Student: The target is a hydrocarbon binding protein from Liquorilactobacillus: MDVKLFHELLNNNEHTTLFGYALIRDALLPDLIGDNANILYWSGKKLAREFLLTTETDLPLFFKQANWGDLKKIKNDKKQQIFKLDGAIVTQRIKRTPKADFLLEAGFIAETIQNQRGFISETIIKDIDKRKNAVTFLNQLDPNDPIDPNLVPEQEPFHLTDTPQEESEKD

The starting design is a 78-residue minibinder: DDFEEELAKEAGKRLRLLKRLFRIFREDDDNPDALESIKERIESLFEEFSSLDDELEEDFDEFIDEVDDELRRVRRRR

Computed backbone of the complex, before any changes:
Amino acid sequence: MDVKLFHELLNNNEHTTLFGYALIRDALLPDLIGDNANILYWSGKKLAREFLLTTETDLPLFFKQANWGDLKKIKNDKKQQIFKLDGAIVTQRIKRTPKADFLLEAGFIAETIQNQRGFISETIIKDIDKRKNAVTFLNQLDPNDPIDPNLVPEQEPFHLTDTPQEESEKD
Amino acid sequence: DDFEEELAKEAGKRLRLLKRLFRIFREDDDNPDALESIKERIESLFEEFSSLDDELEEDFDEFIDEVDDELRRVRRRR
Repeated sequence: MDVKLFHELLNNNEHTTLFGYALIRDALLPDLIGDNANILYWSGKKLAREFLLTTETDLPLFFKQANWGDLKKIKNDKKQQIFKLDGAIVTQRIKRTPKADFLLEAGFIAETIQNQRGFISETIIKDIDKRKNAVTFLNQLDPNDPIDPNLVPEQEPFHLTDTPQEESEKD
Repeated sequence: DDFEEELAKEAGKRLRLLKRLFRIFREDDDNPDALESIKERIESLFEEFSSLDDELEEDFDEFIDEVDDELRRVRRRR
């Protein structure tokens, strides 16, 4: 897949509707994958190898651009990172879809962190808080187990900030 | 083939990482959602890689059983 074509969408002021997004994410995809929801975790890893984010602050930015929600890192050490995901779209998914999954996001986080830190990484969904409409991800690293250099993606970095965006404060 | 051997080694590394997560959450009582999530990750790896290596398959099976035993223990206390 040529991800450069997606870069032009970052500069586009067009908006997707909540209906259109929900139709694909919460109706069509679950119907296509059936009972094998773990495919979404592997699909998230695949996306992260194609949309290669090289800066740790790019992960929240990508989540915002993809309308996956507001991602915040709430714990960061050499073996573990904890992320909280919330925002309007997360609220709508949790309230409207009782079995809303976040495996795509978990896989994307795991592969992105692995690629950035250079160590084997996995992410689990620690909690889905239906009262606060938030998801907690736990990413586990093994600092003693570097990834095989032959498995490092050769894809060019996907640059979220290459495009001139807001220069308002300058003027 | 050599590609399948590399995948089996990679799956073994990820299984080791999941075992560490299991130890962490086993010590953190009343966390069945996290244990279930770990089981889902193990099952995903098993489905993808189980046919590549008989020793790996046995290691996955043993660990899945260990996680299931802990889930039953935690759920009985509830």

Where do they meet?

Tutor: The binder's first two helices cover the target's strand from S121 to I128, neighbouring Q140, a helix bearing N38, Y41 and W42, and an acidic loop with D142, D145 and D148. All structures and outcomes here are computed, so real binding may differ.

Student: Binder F25, in helix 1, rests on target I124, K126 and L138. F25W: keep or toss?

Tutor: Keep; predicted binding improves, and this becomes the working design. Yet W25 has no lasting contact with the target, so the gain is unexplained.

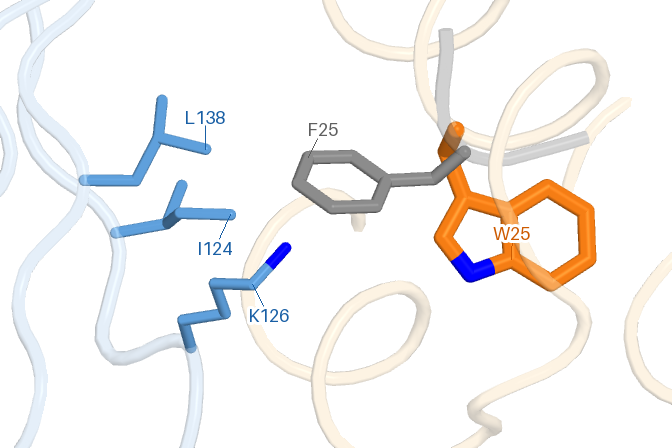
F25W beside target I124, K126 and L138, with the old side chain gray, the new one orange and target residues blue. Here and below, any dashes link polar atoms that lie close in one sampled model; the text follows the consensus of the predictions, so the two can differ.

Student: Binder R16 forms a salt bridge with target D145, and binder I38, in helix 2, touches target I124. Will the R16E, I38K mutant bind worse?

Tutor: Yes, far worse in the prediction, with no reliable placement. E16 may repel D145, or K38 may bury a charge; either could be responsible.

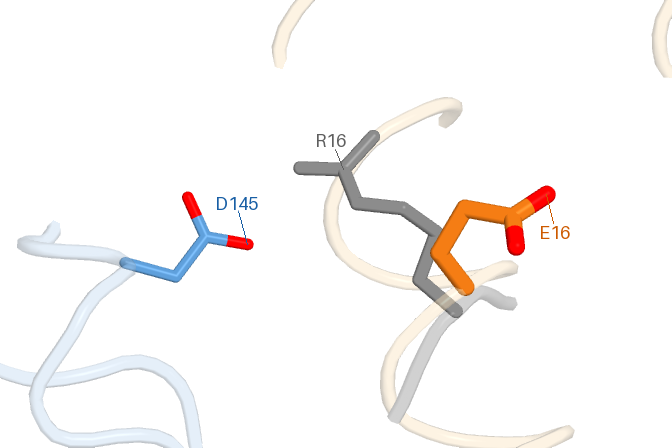
R16E with target D145.

Student: Binder L17 lies against target I120, S121, E122, Q140, L141 and D142, while binder E43 has no regular partner. L17I with E43Q: good idea or bad?

Tutor: Good idea; predicted affinity rises, and both swaps stay. I17 keeps those neighbours except L141, and Q43 remains free. Binder R20 gains target Q140, and binder L21 gains target L138. The helix may seat better, though neither swap is isolated.

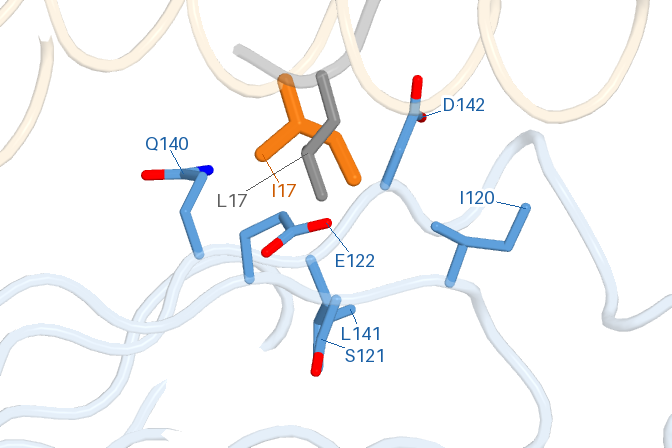
L17I among target I120, E122, Q140 and D142.

Student: Does I17V, at that same patch, make a weaker binder?

Tutor: Yes, it is modelled as weaker. V17 loses target S121 and D142, probably because valine is a carbon too short to fill the space.

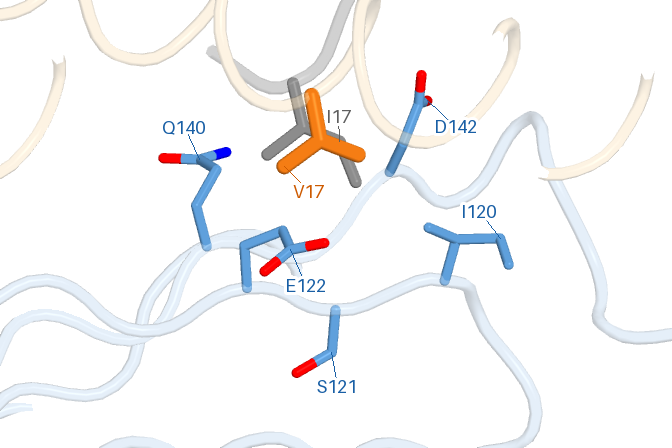
I17V with target I120, S121, E122, Q140 and D142.

Student: Binder E10, in helix 1, only grazes target I120 and L151. Is E10K neutral?

Tutor: No, it is predicted to be detrimental. K10 finds no stable partner, and binder R14 loses its hydrogen bonds to target Q114 and the S121 backbone. Perhaps a positive charge one turn away unsettles R14.

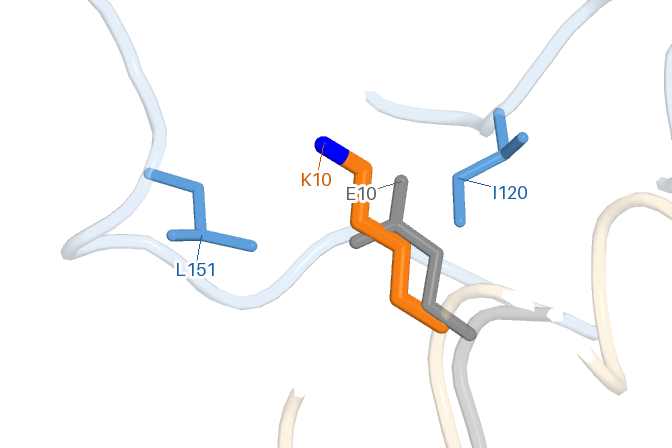
E10K near target I120 and L151.

Student: Besides those bonds, binder R14 pairs with target E122 and touches I120, close to the target's like-charged K45. Binder I17 fills its patch. Does R14W with I17T beat the working design?

Tutor: No, it is expected to bind much more poorly. The binder shifts position, with W14 on target W42 and T17 touching only E122. Added bulk at 14 and lost hydrophobic surface at 17 are both suspects.

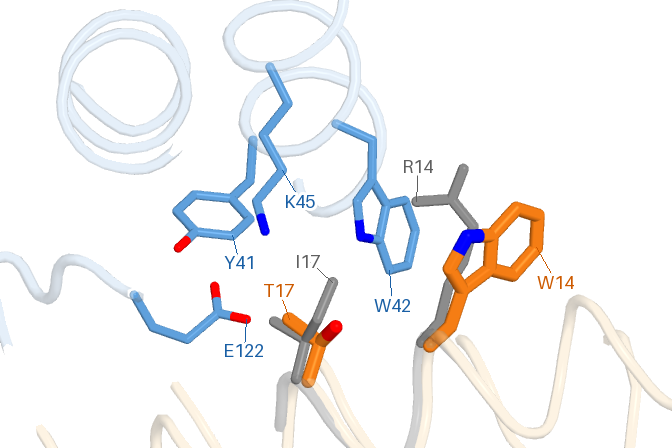
I17T and R14W with target Y41, W42, K45 and E122.

Student: Back to binder E10 and its light touch on target I120 and L151. E10M: keep or toss?

Tutor: Toss; computed binding worsens. M10 does settle against I120, but this edge position may prefer a polar side chain.

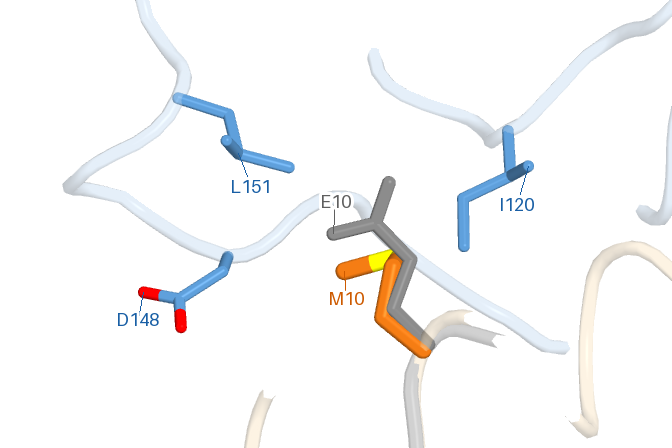
E10M near target I120, D148 and L151.

Student: Binder L45, in helix 2, just brushes target E122. Will L45I bind worse?

Tutor: Yes, by a large predicted margin. I45 still brushes E122; binder E10 gains target I120, while binder R20 loses target Q140. That hardly explains the drop. Possibly isoleucine's branching near the backbone disturbs the binder's own helix packing.

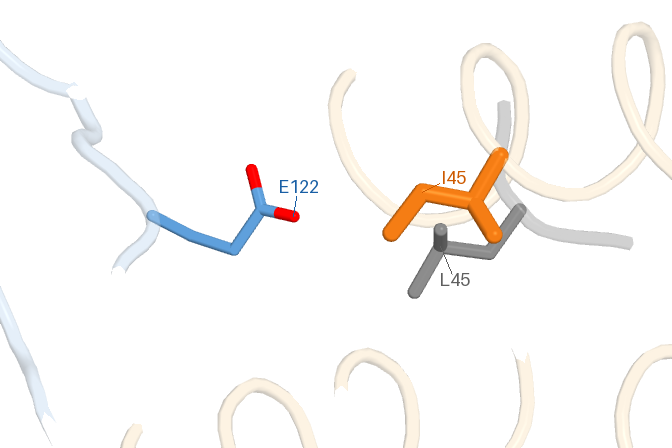
L45I beside target E122.

Student: Binder E6 sits near the like-charged target D148, and binder L71, in helix 3, is off the interface. E6L with L71I: good idea or bad?

Tutor: Bad idea; modelled binding drops. L6 meets target D148 and L151, binder E10 gains L151, and I71 stays clear. However, binder S44 loses its hydrogen bond to target W42. The cost could come from either swap.

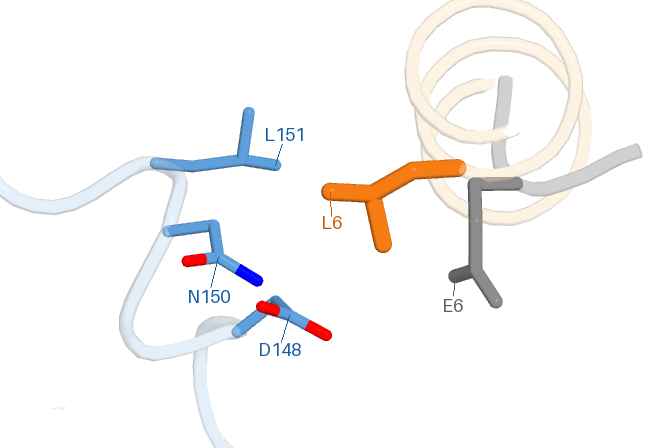
E6L near target D148, N150 and L151.

Student: Binder E10 skims target I120 and L151, and binder A34 touches target K126. Binder R41 and S44 hydrogen-bond to target N38 and W42 respectively. Do E10V, A34S, R41Y and S44F together weaken binding?

Tutor: Yes, greatly, the model suggests, and it finds no convincing arrangement. The aromatic rings might crowd the target's helix, but no single swap can be blamed.

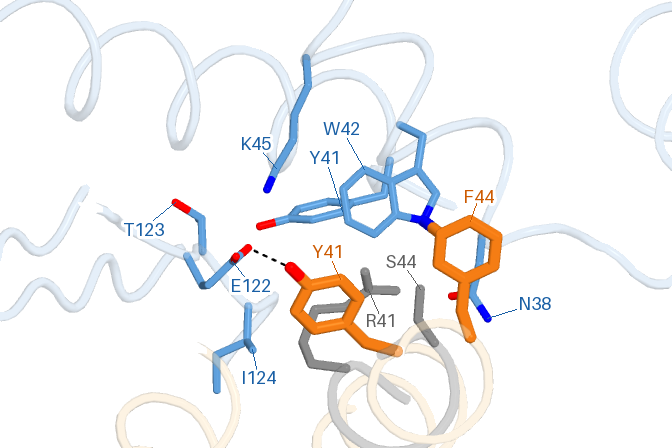
R41Y and S44F with target N38, Y41 and W42.

Student: Binder S37, in helix 2, touches target I125 and hydrogen-bonds to its backbone. Is S37L neutral?

Tutor: No, the forecast is severely detrimental, with no dependable docking. Leucine lacks serine's hydroxyl and is probably too large this close to the strand.

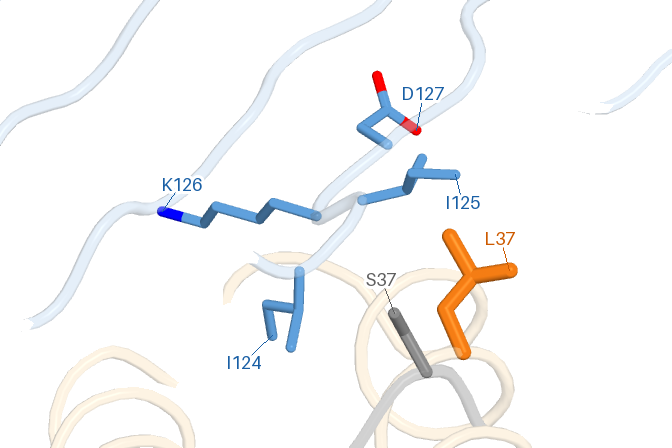
S37L beside target I124, I125, K126 and D127.

Student: Take E10Q, A34Q, R41N and L71I. Binder E10 grazes target I120 and L151, A34 meets target K126, R41 meets target N38 and Y41, and L71 is uninvolved. Is this mutant a better binder?

Tutor: No, a far poorer one in the model, which cannot place it with confidence. Glutamine might not fit where alanine did, but the swaps cannot be separated.

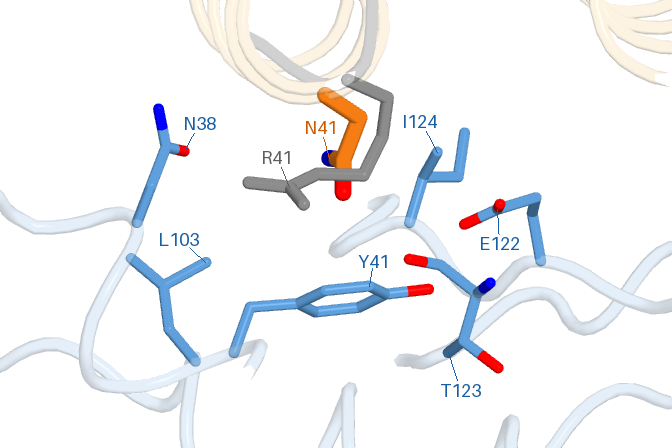
R41N with target N38, Y41, E122 and T123.

Student: Binder R14 bonds to target Q114, S121 and E122, near target K45, and binder D33 skims target I125. R14H with D33V: keep or toss?

Tutor: Keep both; predicted binding improves greatly. H14 rests on target I120 and hydrogen-bonds to E122, and V33 meets target D127. Binder R41 trades target N38 for a salt bridge with E122, and binder F49 reaches target W42. Removing charges near the target's K45 and D127 may ease repulsion, though the credit is shared.

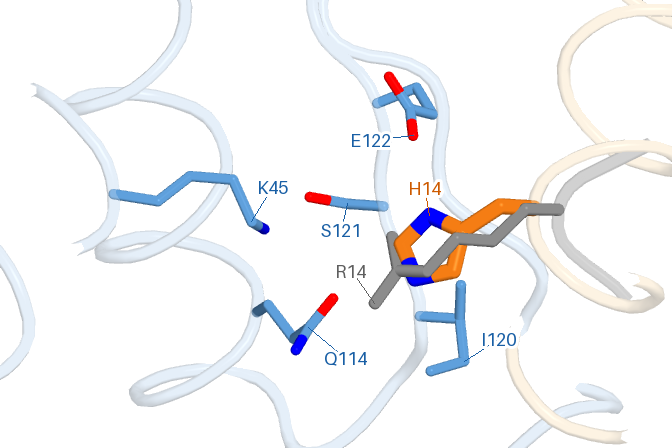
R14H with target K45, Q114, I120, S121 and E122.

Student: Binder E10 now lies on target I120 and L151, near D148. Will E10Q bind worse?

Tutor: No, about equally by prediction, so E10 stays. Q10 keeps L151 alone. Since lysine and methionine fared worse earlier, glutamate's shape and polarity may matter more than its charge.

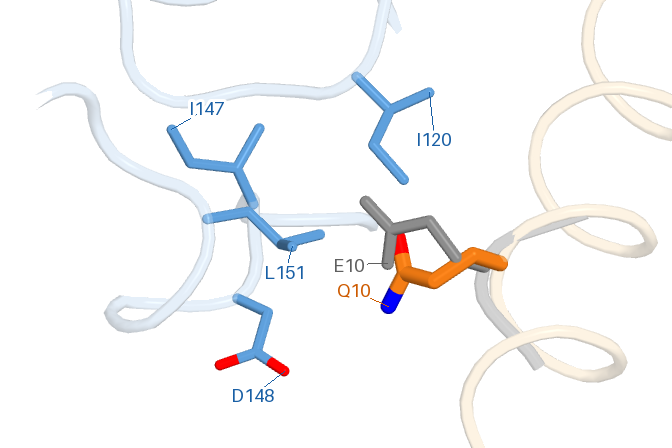
E10Q near target I120, D148 and L151.

Student: Binder R16 pairs with target D145, I24 grazes target Q80 and Q140, R41 meets target Y41 and E122, and E47 is unengaged. R16K, I24E, R41N and E47M: good idea or bad?

Tutor: Good idea; expected affinity rises, and all are kept. K16 bridges target D142 and D145, and E24 hydrogen-bonds to target Q80. N41 hydrogen-bonds to target Y41, E122 and the T123 backbone. M47 covers target W42, which binder S44, L45 and F49 release, while binder F3 and L7 gain target L151. The added polar pairing may help, but no swap is isolated. R41N also appeared in a poor mutant, so context matters.

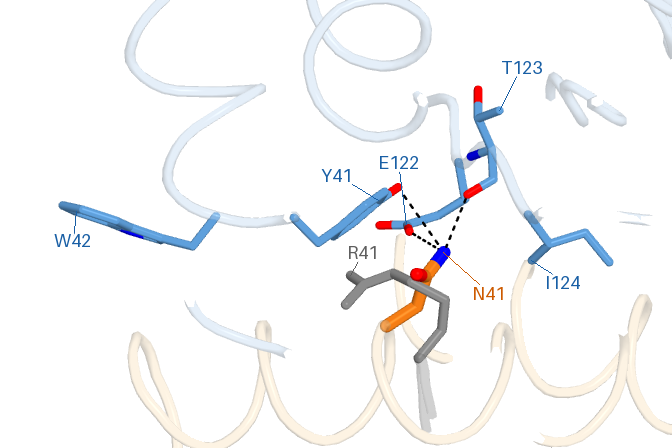
R41N with target Y41, W42, E122, T123 and I124.

Student: Which design comes out best?

Tutor: That one, predicted to bind far better than the start. It carries R14H, R16K, L17I, I24E, F25W, D33V, R41N, E43Q and E47M: DDFEEELAKEAGKHLKILKRLFREWREDDDNPVALESIKENIQSLFMEFSSLDDELEEDFDEFIDEVDDELRRVRRRR

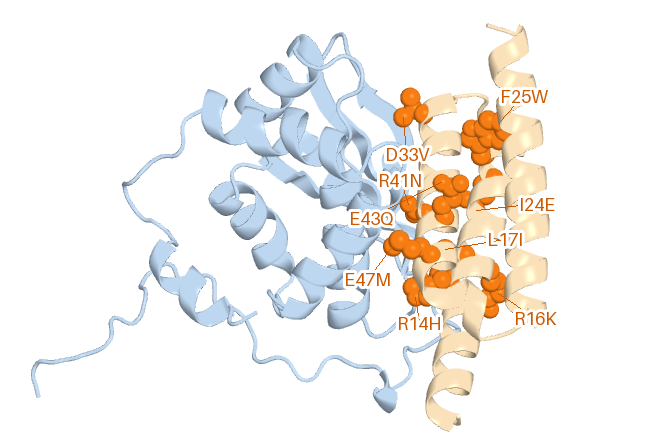
The final complex, with the target pale blue, the binder pale orange and changed side chains as orange spheres.

Student: So what does this target want from a binder?

Tutor: On helix 1, the predictions favor glutamate or glutamine at 10, isoleucine over valine at 17, and tryptophan at 25. On helix 2, they favor serine at 37, against the target's backbone, and leucine at 45.

From combined swaps, they more tentatively favor histidine at 14 and asparagine at 41 around target E122, a positive charge at 16 facing the acidic loop, glutamate at 24, and hydrophobic side chains at 33, 38 and 47.

They disfavor lysine or methionine at 10, bulk at 37 and isoleucine at 45, even where direct contact looks slight.